# Tuning a minibinder against a Moraxellaceae PIN domain

The surface covered by this binder was a patch of helices and loops on a PIN domain-containing protein from Moraxellaceae, where hydrophobic side chains lay among polar and charged ones. The binder, 91 residues long, met it with its second and third helices.

Target sequence: MYLLDTHIVIWLAQEPQKLNERLKALLLNKSIKVYFSTVNLWEVAIKKALGKADFDIDVKLLYQHLIENWYVQLPVLSRHCLLVQNLPLYHKDPFDKLIIAQTMSENFTLITKDTIIPQYPNLKLF

Starting binder: MEEEAREKRRIVERFLRLARLVKRPLRDPDLPDEKRLAFASLGFSIRNLVRLFREYEENGNSEEYREKFLRYARRLEEKVARVLRELAEEQ

In silico complex, binder last:
Amino acid sequence: MYLLDTHIVIWLAQEPQKLNERLKALLLNKSIKVYFSTVNLWEVAIKKALGKADFDIDVKLLYQHLIENWYVQLPVLSRHCLLVQNLPLYHKDPFDKLIIAQTMSENFTLITKDTIIPQYPNLKLF
Amino acid sequence: MEEEAREKRRIVERFLRLARLVKRPLRDPDLPDEKRLAFASLGFSIRNLVRLFREYEENGNSEEYREKFLRYARRLEEKVARVLRELAEEQ
């Protein structure tokens, strides 16, 4: 089972041509469960309010789009938050830390383009 | 100001008509899976443009919101052209 980071969520909604062919094949395989996190929605909402480029996205529409296209929501649970305290400090923003903790807690594989994330031990990456 | 608002509304209306044309292919069970991401994304982008237009109206004639709307609309025109070429090549 797979979890998307926020950058990938934005690409699949707005710029799917930026997804590589291996990832497109994964996302189109209906027998594979692909999750998005409630943290993805929160990150977009915050960064839109801050006026960040690439985040001119209505969060309600993004949520509806993900559900309509068969992505499964992973809610934030207490075990995810508790695991964050055990993560090494690699100068990651809090959204990335919580997404990493969710991925590890659920034994999912993270889909990301972030080059710093591979430094986490026992994190499965696509 | 009034003429500028009418021009932005015309842009939105044009994309809404295009959204209707994209909706039919997405309902086709024979649509190649590779194209589903592109058409779904196009539909999303058009709905998001409509939301940006409403934000522009709700925030007065703000230059910040005007620039966001127009930049998004230009990128969307490029996306529409790409998706329509892909559709024509498969027909």

All structures and outcomes here came from computation, with nothing measured at the bench. In each trial, a script mutated the binder, and the variant was compared with the current lead, initially the starting design.

## L37Y/N48L

In helix 2, L37 rested against the target's K24 and L28, while N48 hydrogen-bonded to the target backbone at D56 and D58. Predicted affinity fell sharply, and the variant could not be placed reliably. Leucine cannot make asparagine's side-chain hydrogen bonds, a plausible cause, though tyrosine's bulk may also have mattered.

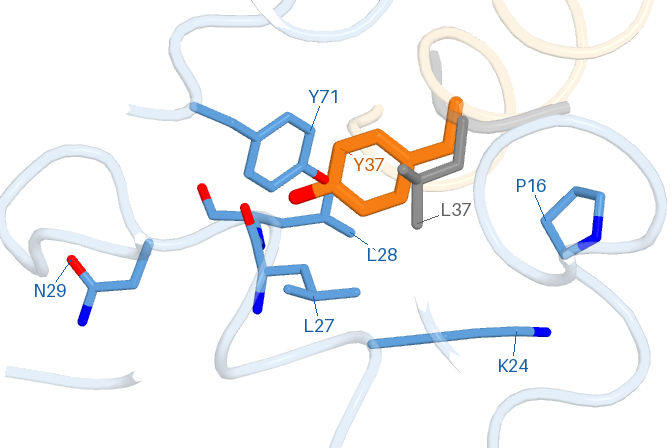
L37Y near target P16, K24 and L28, with the variant laid onto the earlier pose, the old side chain gray, the new one orange and target residues blue. Only one of the repeated predictions is pictured each time, with dashes for its possible hydrogen bonds; only those that persist from model to model count as bonds in the text.

## R75N/K79R

In helix 3, R75 grazed the target's D54, and K79 hydrogen-bonded to the backbone of target Q14. This pair ranked worse. R79 kept the bond and leaned against Q14, whereas N75 lost touch with the target. Removing a positive charge near D54 may have been the cost.

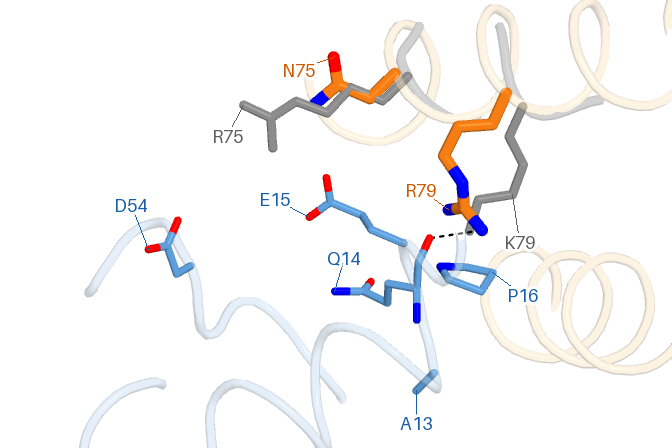
K79R and R75N with target Q14, E15 and D54.

## A40S/K68R

A40, in helix 2, brushed the target's H65 and N69, and K68, in helix 3, lay against target D56. Predicted binding improved, and this became the current lead.

S40 remained peripheral, but R68 added a hydrogen bond to the backbone of target K48. Elsewhere, binder E34 and R75 gained salt bridges to target K24 and D54, and L37 traded target L28 for P16. Arginine's reach and extra hydrogen-bond donors may have helped, although neither mutation was tested alone.

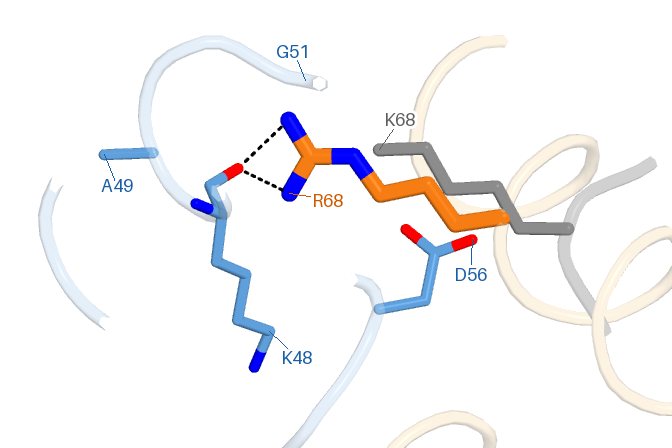
K68R with target K48, A49, G51 and D56.

## F44Y/R68D

F44 sat mid-interface on helix 2, among the target's A13, Q14, I57, L61, L62 and H65. R68 touched target K48 and D56. The variant was expected to be a much weaker binder.

Y44 lost I57 and L62, D68 disengaged, and binder N48 lost its bond to the D56 backbone. A hydroxyl probably suited the hydrophobic patch poorly, and aspartate was likely unwelcome beside the acidic D56.

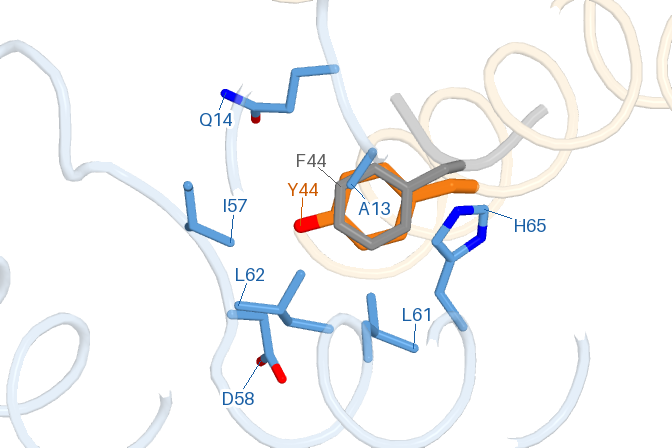
F44Y with target A13, I57, L61, L62 and H65.

## E55G/R68Y

E55, in helix 2, formed a salt bridge with the target's K48, despite sitting near the like-charged D58. R68 again started beside target K48 and D56. Predicted binding was greatly reduced.

G55 reached nothing. Y68 hydrogen-bonded to D56, but binder R71 and R75 lost their salt bridges to target D56 and D54. Lost charge pairing could explain this, as could glycine's tendency to loosen a helix.

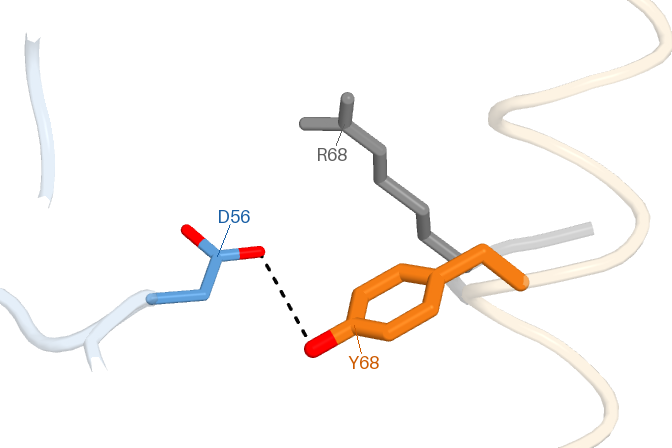
R68Y beside target D56, with the old binder laid onto the new pose.

## S41F/Y72D

S41, in helix 2, hydrogen-bonded to the target backbone at A13 and Q14 and nestled against P16. Y72, in helix 3, lay against Q14 and hydrogen-bonded to it. By the model, this variant was far less likely to bind, and no dependable arrangement emerged. Phenylalanine probably needed more room than serine's site offered, and aspartate could hardly replace tyrosine's ring.

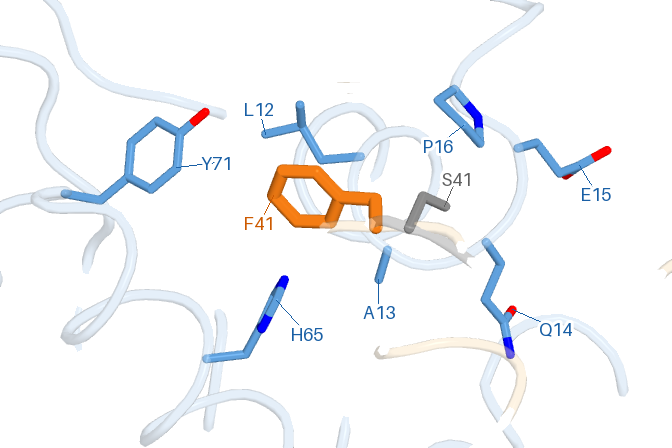
S41F with target A13, Q14 and P16.

## R71M/Y72W

R71, in helix 3, touched the target's A53 and paired with D56, while its neighbour Y72 held target Q14. Predicted affinity fell.

M71 kept only A53. W72 left Q14 for the target's loop, bonding to the A53 backbone and lying along D54, F55 and D56. These contacts apparently did not repay the loss of Q14 and of the salt bridges from R71 and R75.

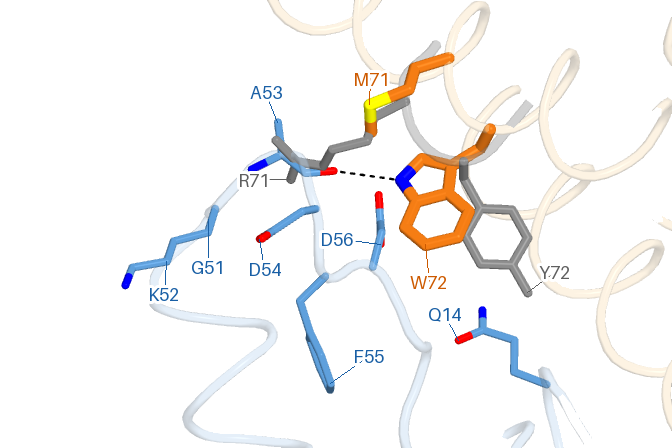
Y72W and R71M with target Q14, A53, D54, F55 and D56.

## L37I/R51K

In the current lead, L37 touched the target's P16, and R51, further along helix 2, lay across target D58 and L61. Predicted binding was essentially unchanged, so the lead stayed. I37 added target L28, and K51 kept both of arginine's partners. Each swap preserved the side chain's character, which probably explained the tolerance.

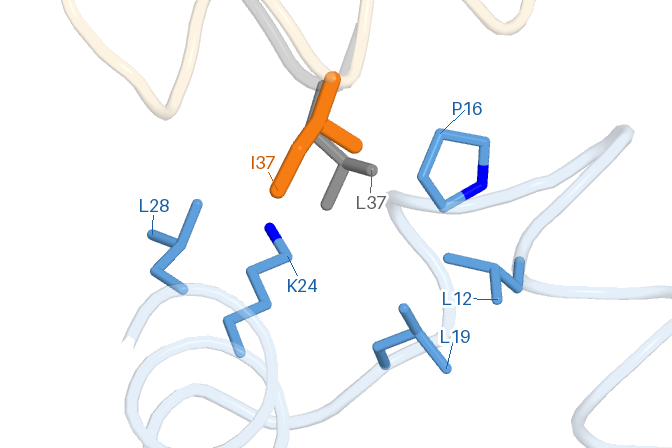
L37I with target P16, K24 and L28.

## L37F/R71D

L37 started against the target's P16, and R71 against A53 and D56. The result ranked worse.

F37 spread over target L12, P16, L19 and L28, while D71 withdrew and binder R68 took up a salt bridge with D56. Broader hydrophobic contact was not enough. A negative charge near D56 was a likely liability, though the ring may have contributed.

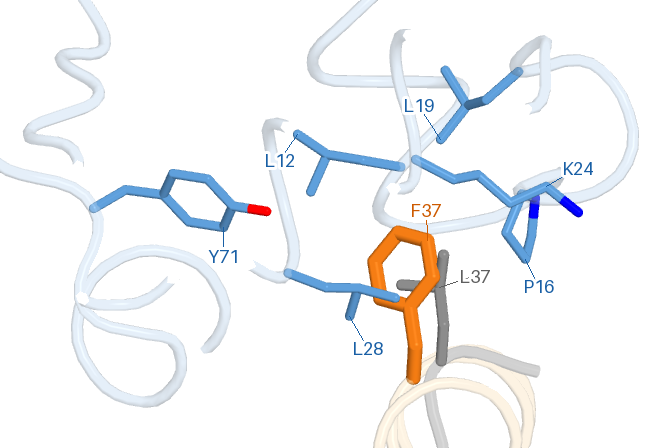
L37F with target L12, P16, L19 and L28.

## R47K/R71N

R47, in helix 2, leaned on the target's L61, and R71 met target A53 and D56. Predicted affinity hardly moved, and neither mutation was kept.

K47 only skimmed L61, and N71 left the interface, with R68 again pairing with D56. The salt bridge from position 71 therefore seemed dispensable, at least with a neutral replacement and another arginine nearby.

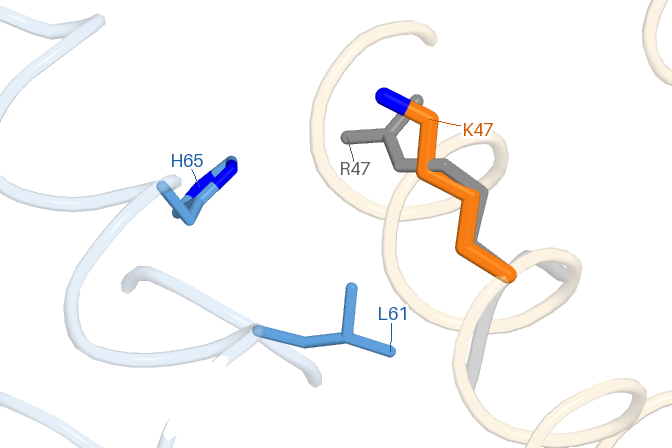
R47K with target L61 and H65.

## R47K/R82E

R47 rested on the target's L61, and R82, late in helix 3, touched and hydrogen-bonded to target Q17. The variant ranked roughly level with the lead, which stayed.

K47 again loosened from L61, and E82 let go of Q17. Either those edge contacts mattered little, or small gains offset them: binder L37 reached target L28, and R71 bonded to the target backbone at G51.

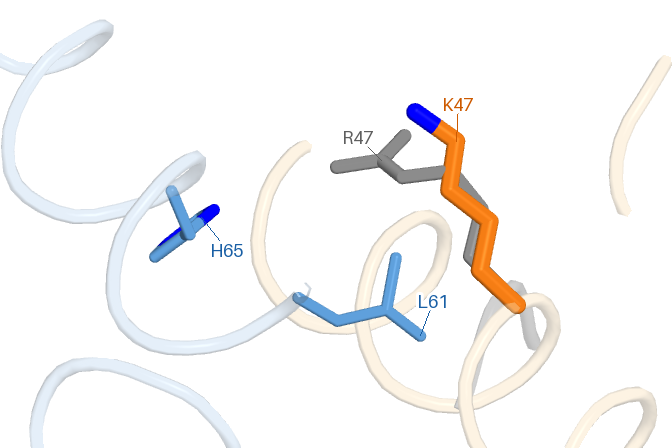
R47K beside target L61 and H65.

## F44Q/R51W

F44 covered the target's central hydrophobic patch, and R51 lay over target D58 and L61. A weaker binder was predicted.

Q44 bonded to the L61 backbone and kept H65, but gave up A13, Q14, I57 and L62. W51 met target K48, D56, I57 and D58. Lost hydrophobic burial was a likely cause, although the positive charge beside D58 had also gone.

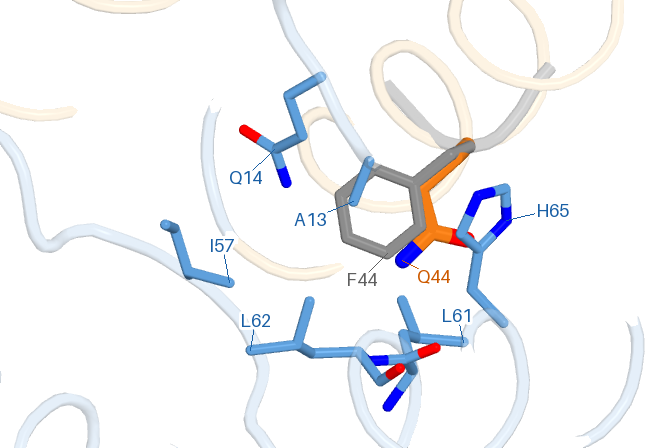
F44Q with target A13, I57, L61, L62 and H65.

## V22I/K79I

V22, in helix 1, lay away from the target, while K79 hydrogen-bonded to the backbone of target Q14. Predicted affinity rose, making this the current lead.

I22 stayed out of the interface, and I79 only brushed target Q14, E15 and Q17. Binder S41 exchanged its backbone bonds for close contact with Q14, while L37 reached target L28 and R75 met E15. The helices may have settled differently, but the contacts did not clearly explain the gain or say which mutation produced it.

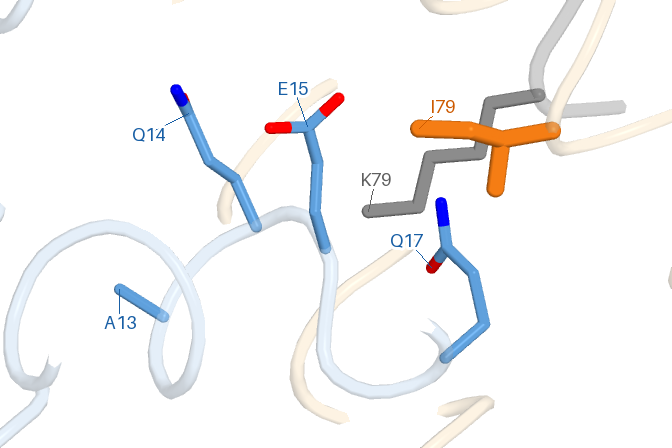
K79I with target Q14, E15 and Q17.

## E55W/Y72S

E55 paired with the target's K48, and Y72 held target Q14. By the model, binding became less likely.

W55 merely grazed K48, S72 left Q14 for a faint contact with target D56, and binder F44 slipped off target I57. Two specific polar interactions had disappeared together, and either loss could have been responsible.

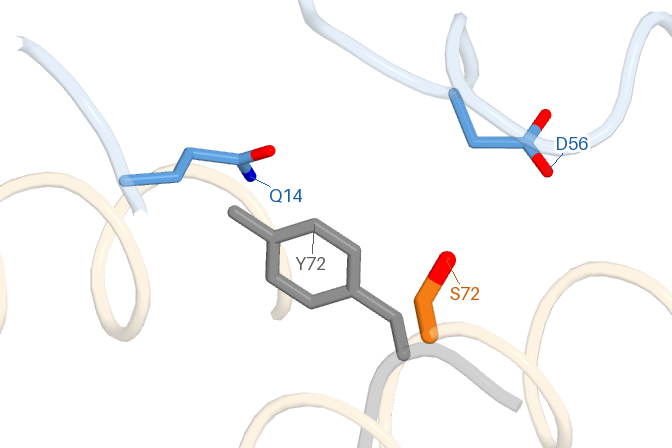
Y72S with target Q14 and D56.

## L37M/E57L

L37 now touched the target's P16, K24 and L28, whereas the binder's E57, in helix 2, had no lasting partner on the target. Predicted binding held steady, and so did the lead. M37 kept P16 and L28, and L57 stayed clear of the target. Methionine's flexible hydrophobic chain seemed an adequate substitute for leucine.

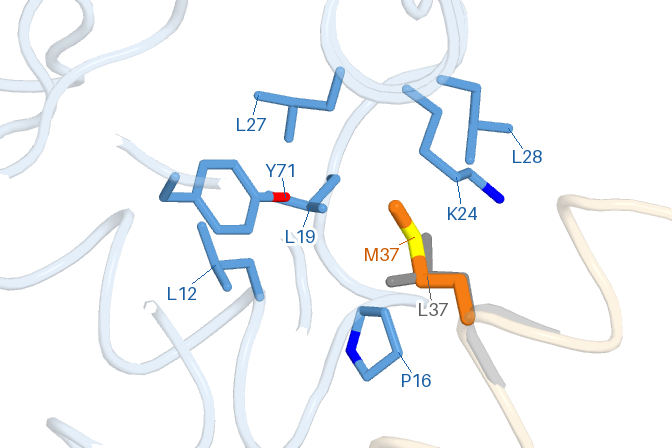
L37M with target P16, K24 and L28.

## N48R/R68N

N48 bonded to the target backbone at D56 and D58 and lay against I57, while R68 formed a salt bridge with D56. This variant ranked much worse, and the model found no trustworthy placement. Both grips on that loop had changed. Arginine was probably too long to reproduce the backbone bonds, and asparagine at 68 had no charge to offer.

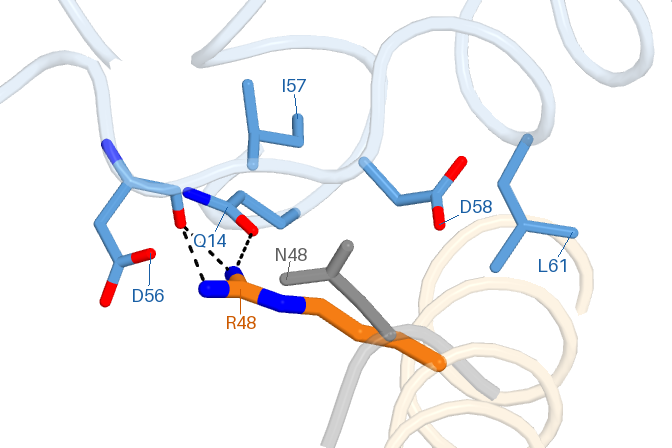
N48R with target D56, I57 and D58.

## L37M/A38Q

L37 lay against the target's P16, K24 and L28, and the adjacent A38 just reached P16. Predicted affinity stayed about where it was, leaving the lead in place.

M37 again held P16 and L28, and Q38 skimmed P16 and Q17, suggesting spare room at this rim. Binder S41 regained its bonds to the target backbone, without evident net benefit.

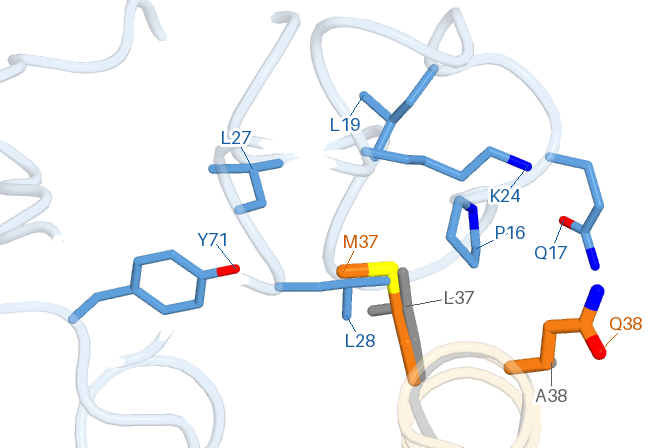
L37M and A38Q with target P16, Q17, K24 and L28.

## S45L/N48L

S45, in helix 2, lightly touched the target's A13 and Q14. One turn along, N48 held the target backbone at D56 and D58. Predicted binding dropped steeply, and the complex could not be modelled with confidence.

Every replacement of N48 had ended this way, which pointed to its backbone bonds. Each came with another mutation, however, and here L45 may also have crowded the target.

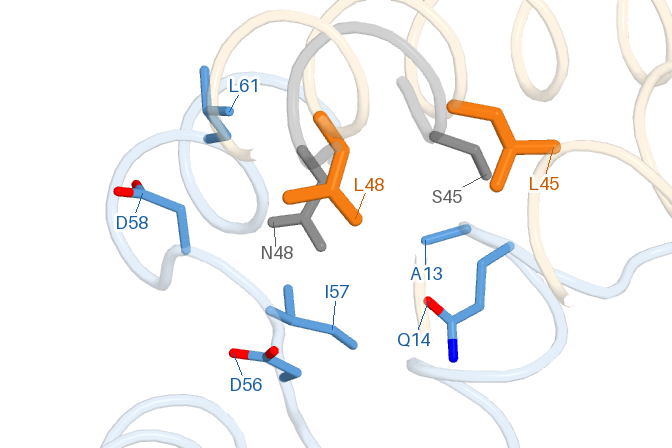
N48L and S45L with target A13, Q14, D56, I57 and D58.

## A38Q/S41A

A38 grazed the target's P16, and S41 sat against target Q14 and P16. The ranking showed no real change, and the lead was retained.

Q38 remained marginal, and A41 kept both of serine's contacts, though binder R75 lost its salt bridge to target E15. Set beside the earlier phenylalanine, this suggested that small size mattered more at position 41 than the hydroxyl did.

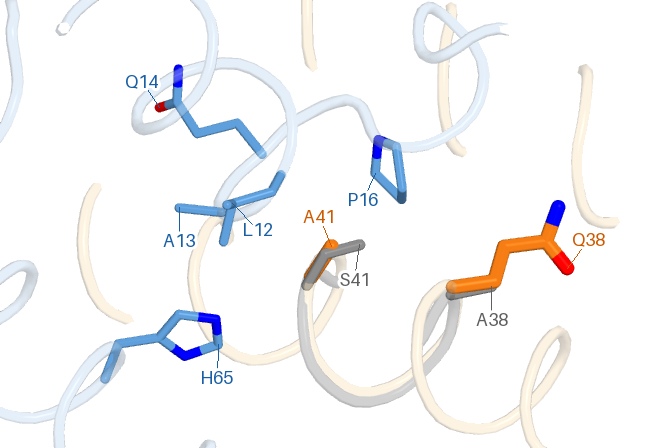
S41A and A38Q with target A13, Q14 and P16.

## The design that emerged

The best design carried V22I/A40S/K68R/K79I. It ranked far better than the starting binder, and its interface was predicted with confidence.

Final binder: MEEEAREKRRIVERFLRLARLIKRPLRDPDLPDEKRLAFSSLGFSIRNLVRLFREYEENGNSEEYRERFLRYARRLEEIVARVLRELAEEQ

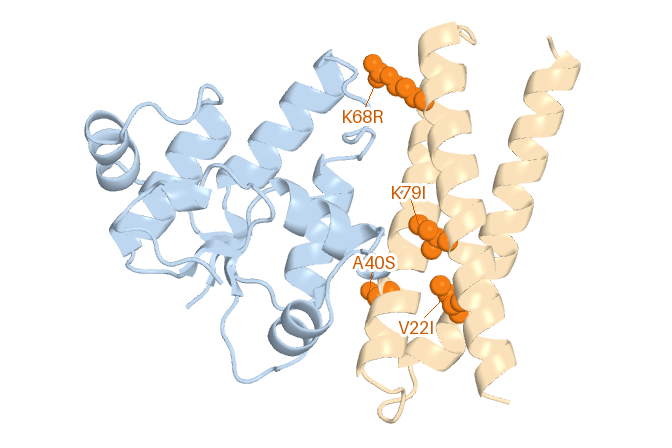
The final complex, with the target pale blue, the binder pale orange and the side chains that differ from the start as orange spheres.

## What this target asked of a binder

Mutations always came in pairs, so preferences at single positions remained inferences. At the centre, the predictions favored phenylalanine at binder position 44, against the target's I57, L61, L62 and H65, and asparagine at 48, bonded to the target backbone at D56 and D58.

Around that core, they favored arginine at binder position 68 beside target D56, tyrosine at 72 against Q14, and glutamate at 55 opposite K48. Position 51 accepted arginine or lysine near target D58, and arginine was preferred at 75, near the target's acidic residues. Position 41 suited serine or alanine, and 37 suited leucine, isoleucine or methionine by target P16 and L28. Isoleucines at 22 and 79 helped as a pair, for unclear reasons, while 38, 47, 57 and 82 tolerated the changes tried.

The predictions argued against replacing N48, adding polarity at 44, putting aromatic bulk at 37 or 41, and placing aspartate at 68, 71 or 72. Extra contacts did not compensate in variants that also gave up well-matched hydrogen bonds or charges.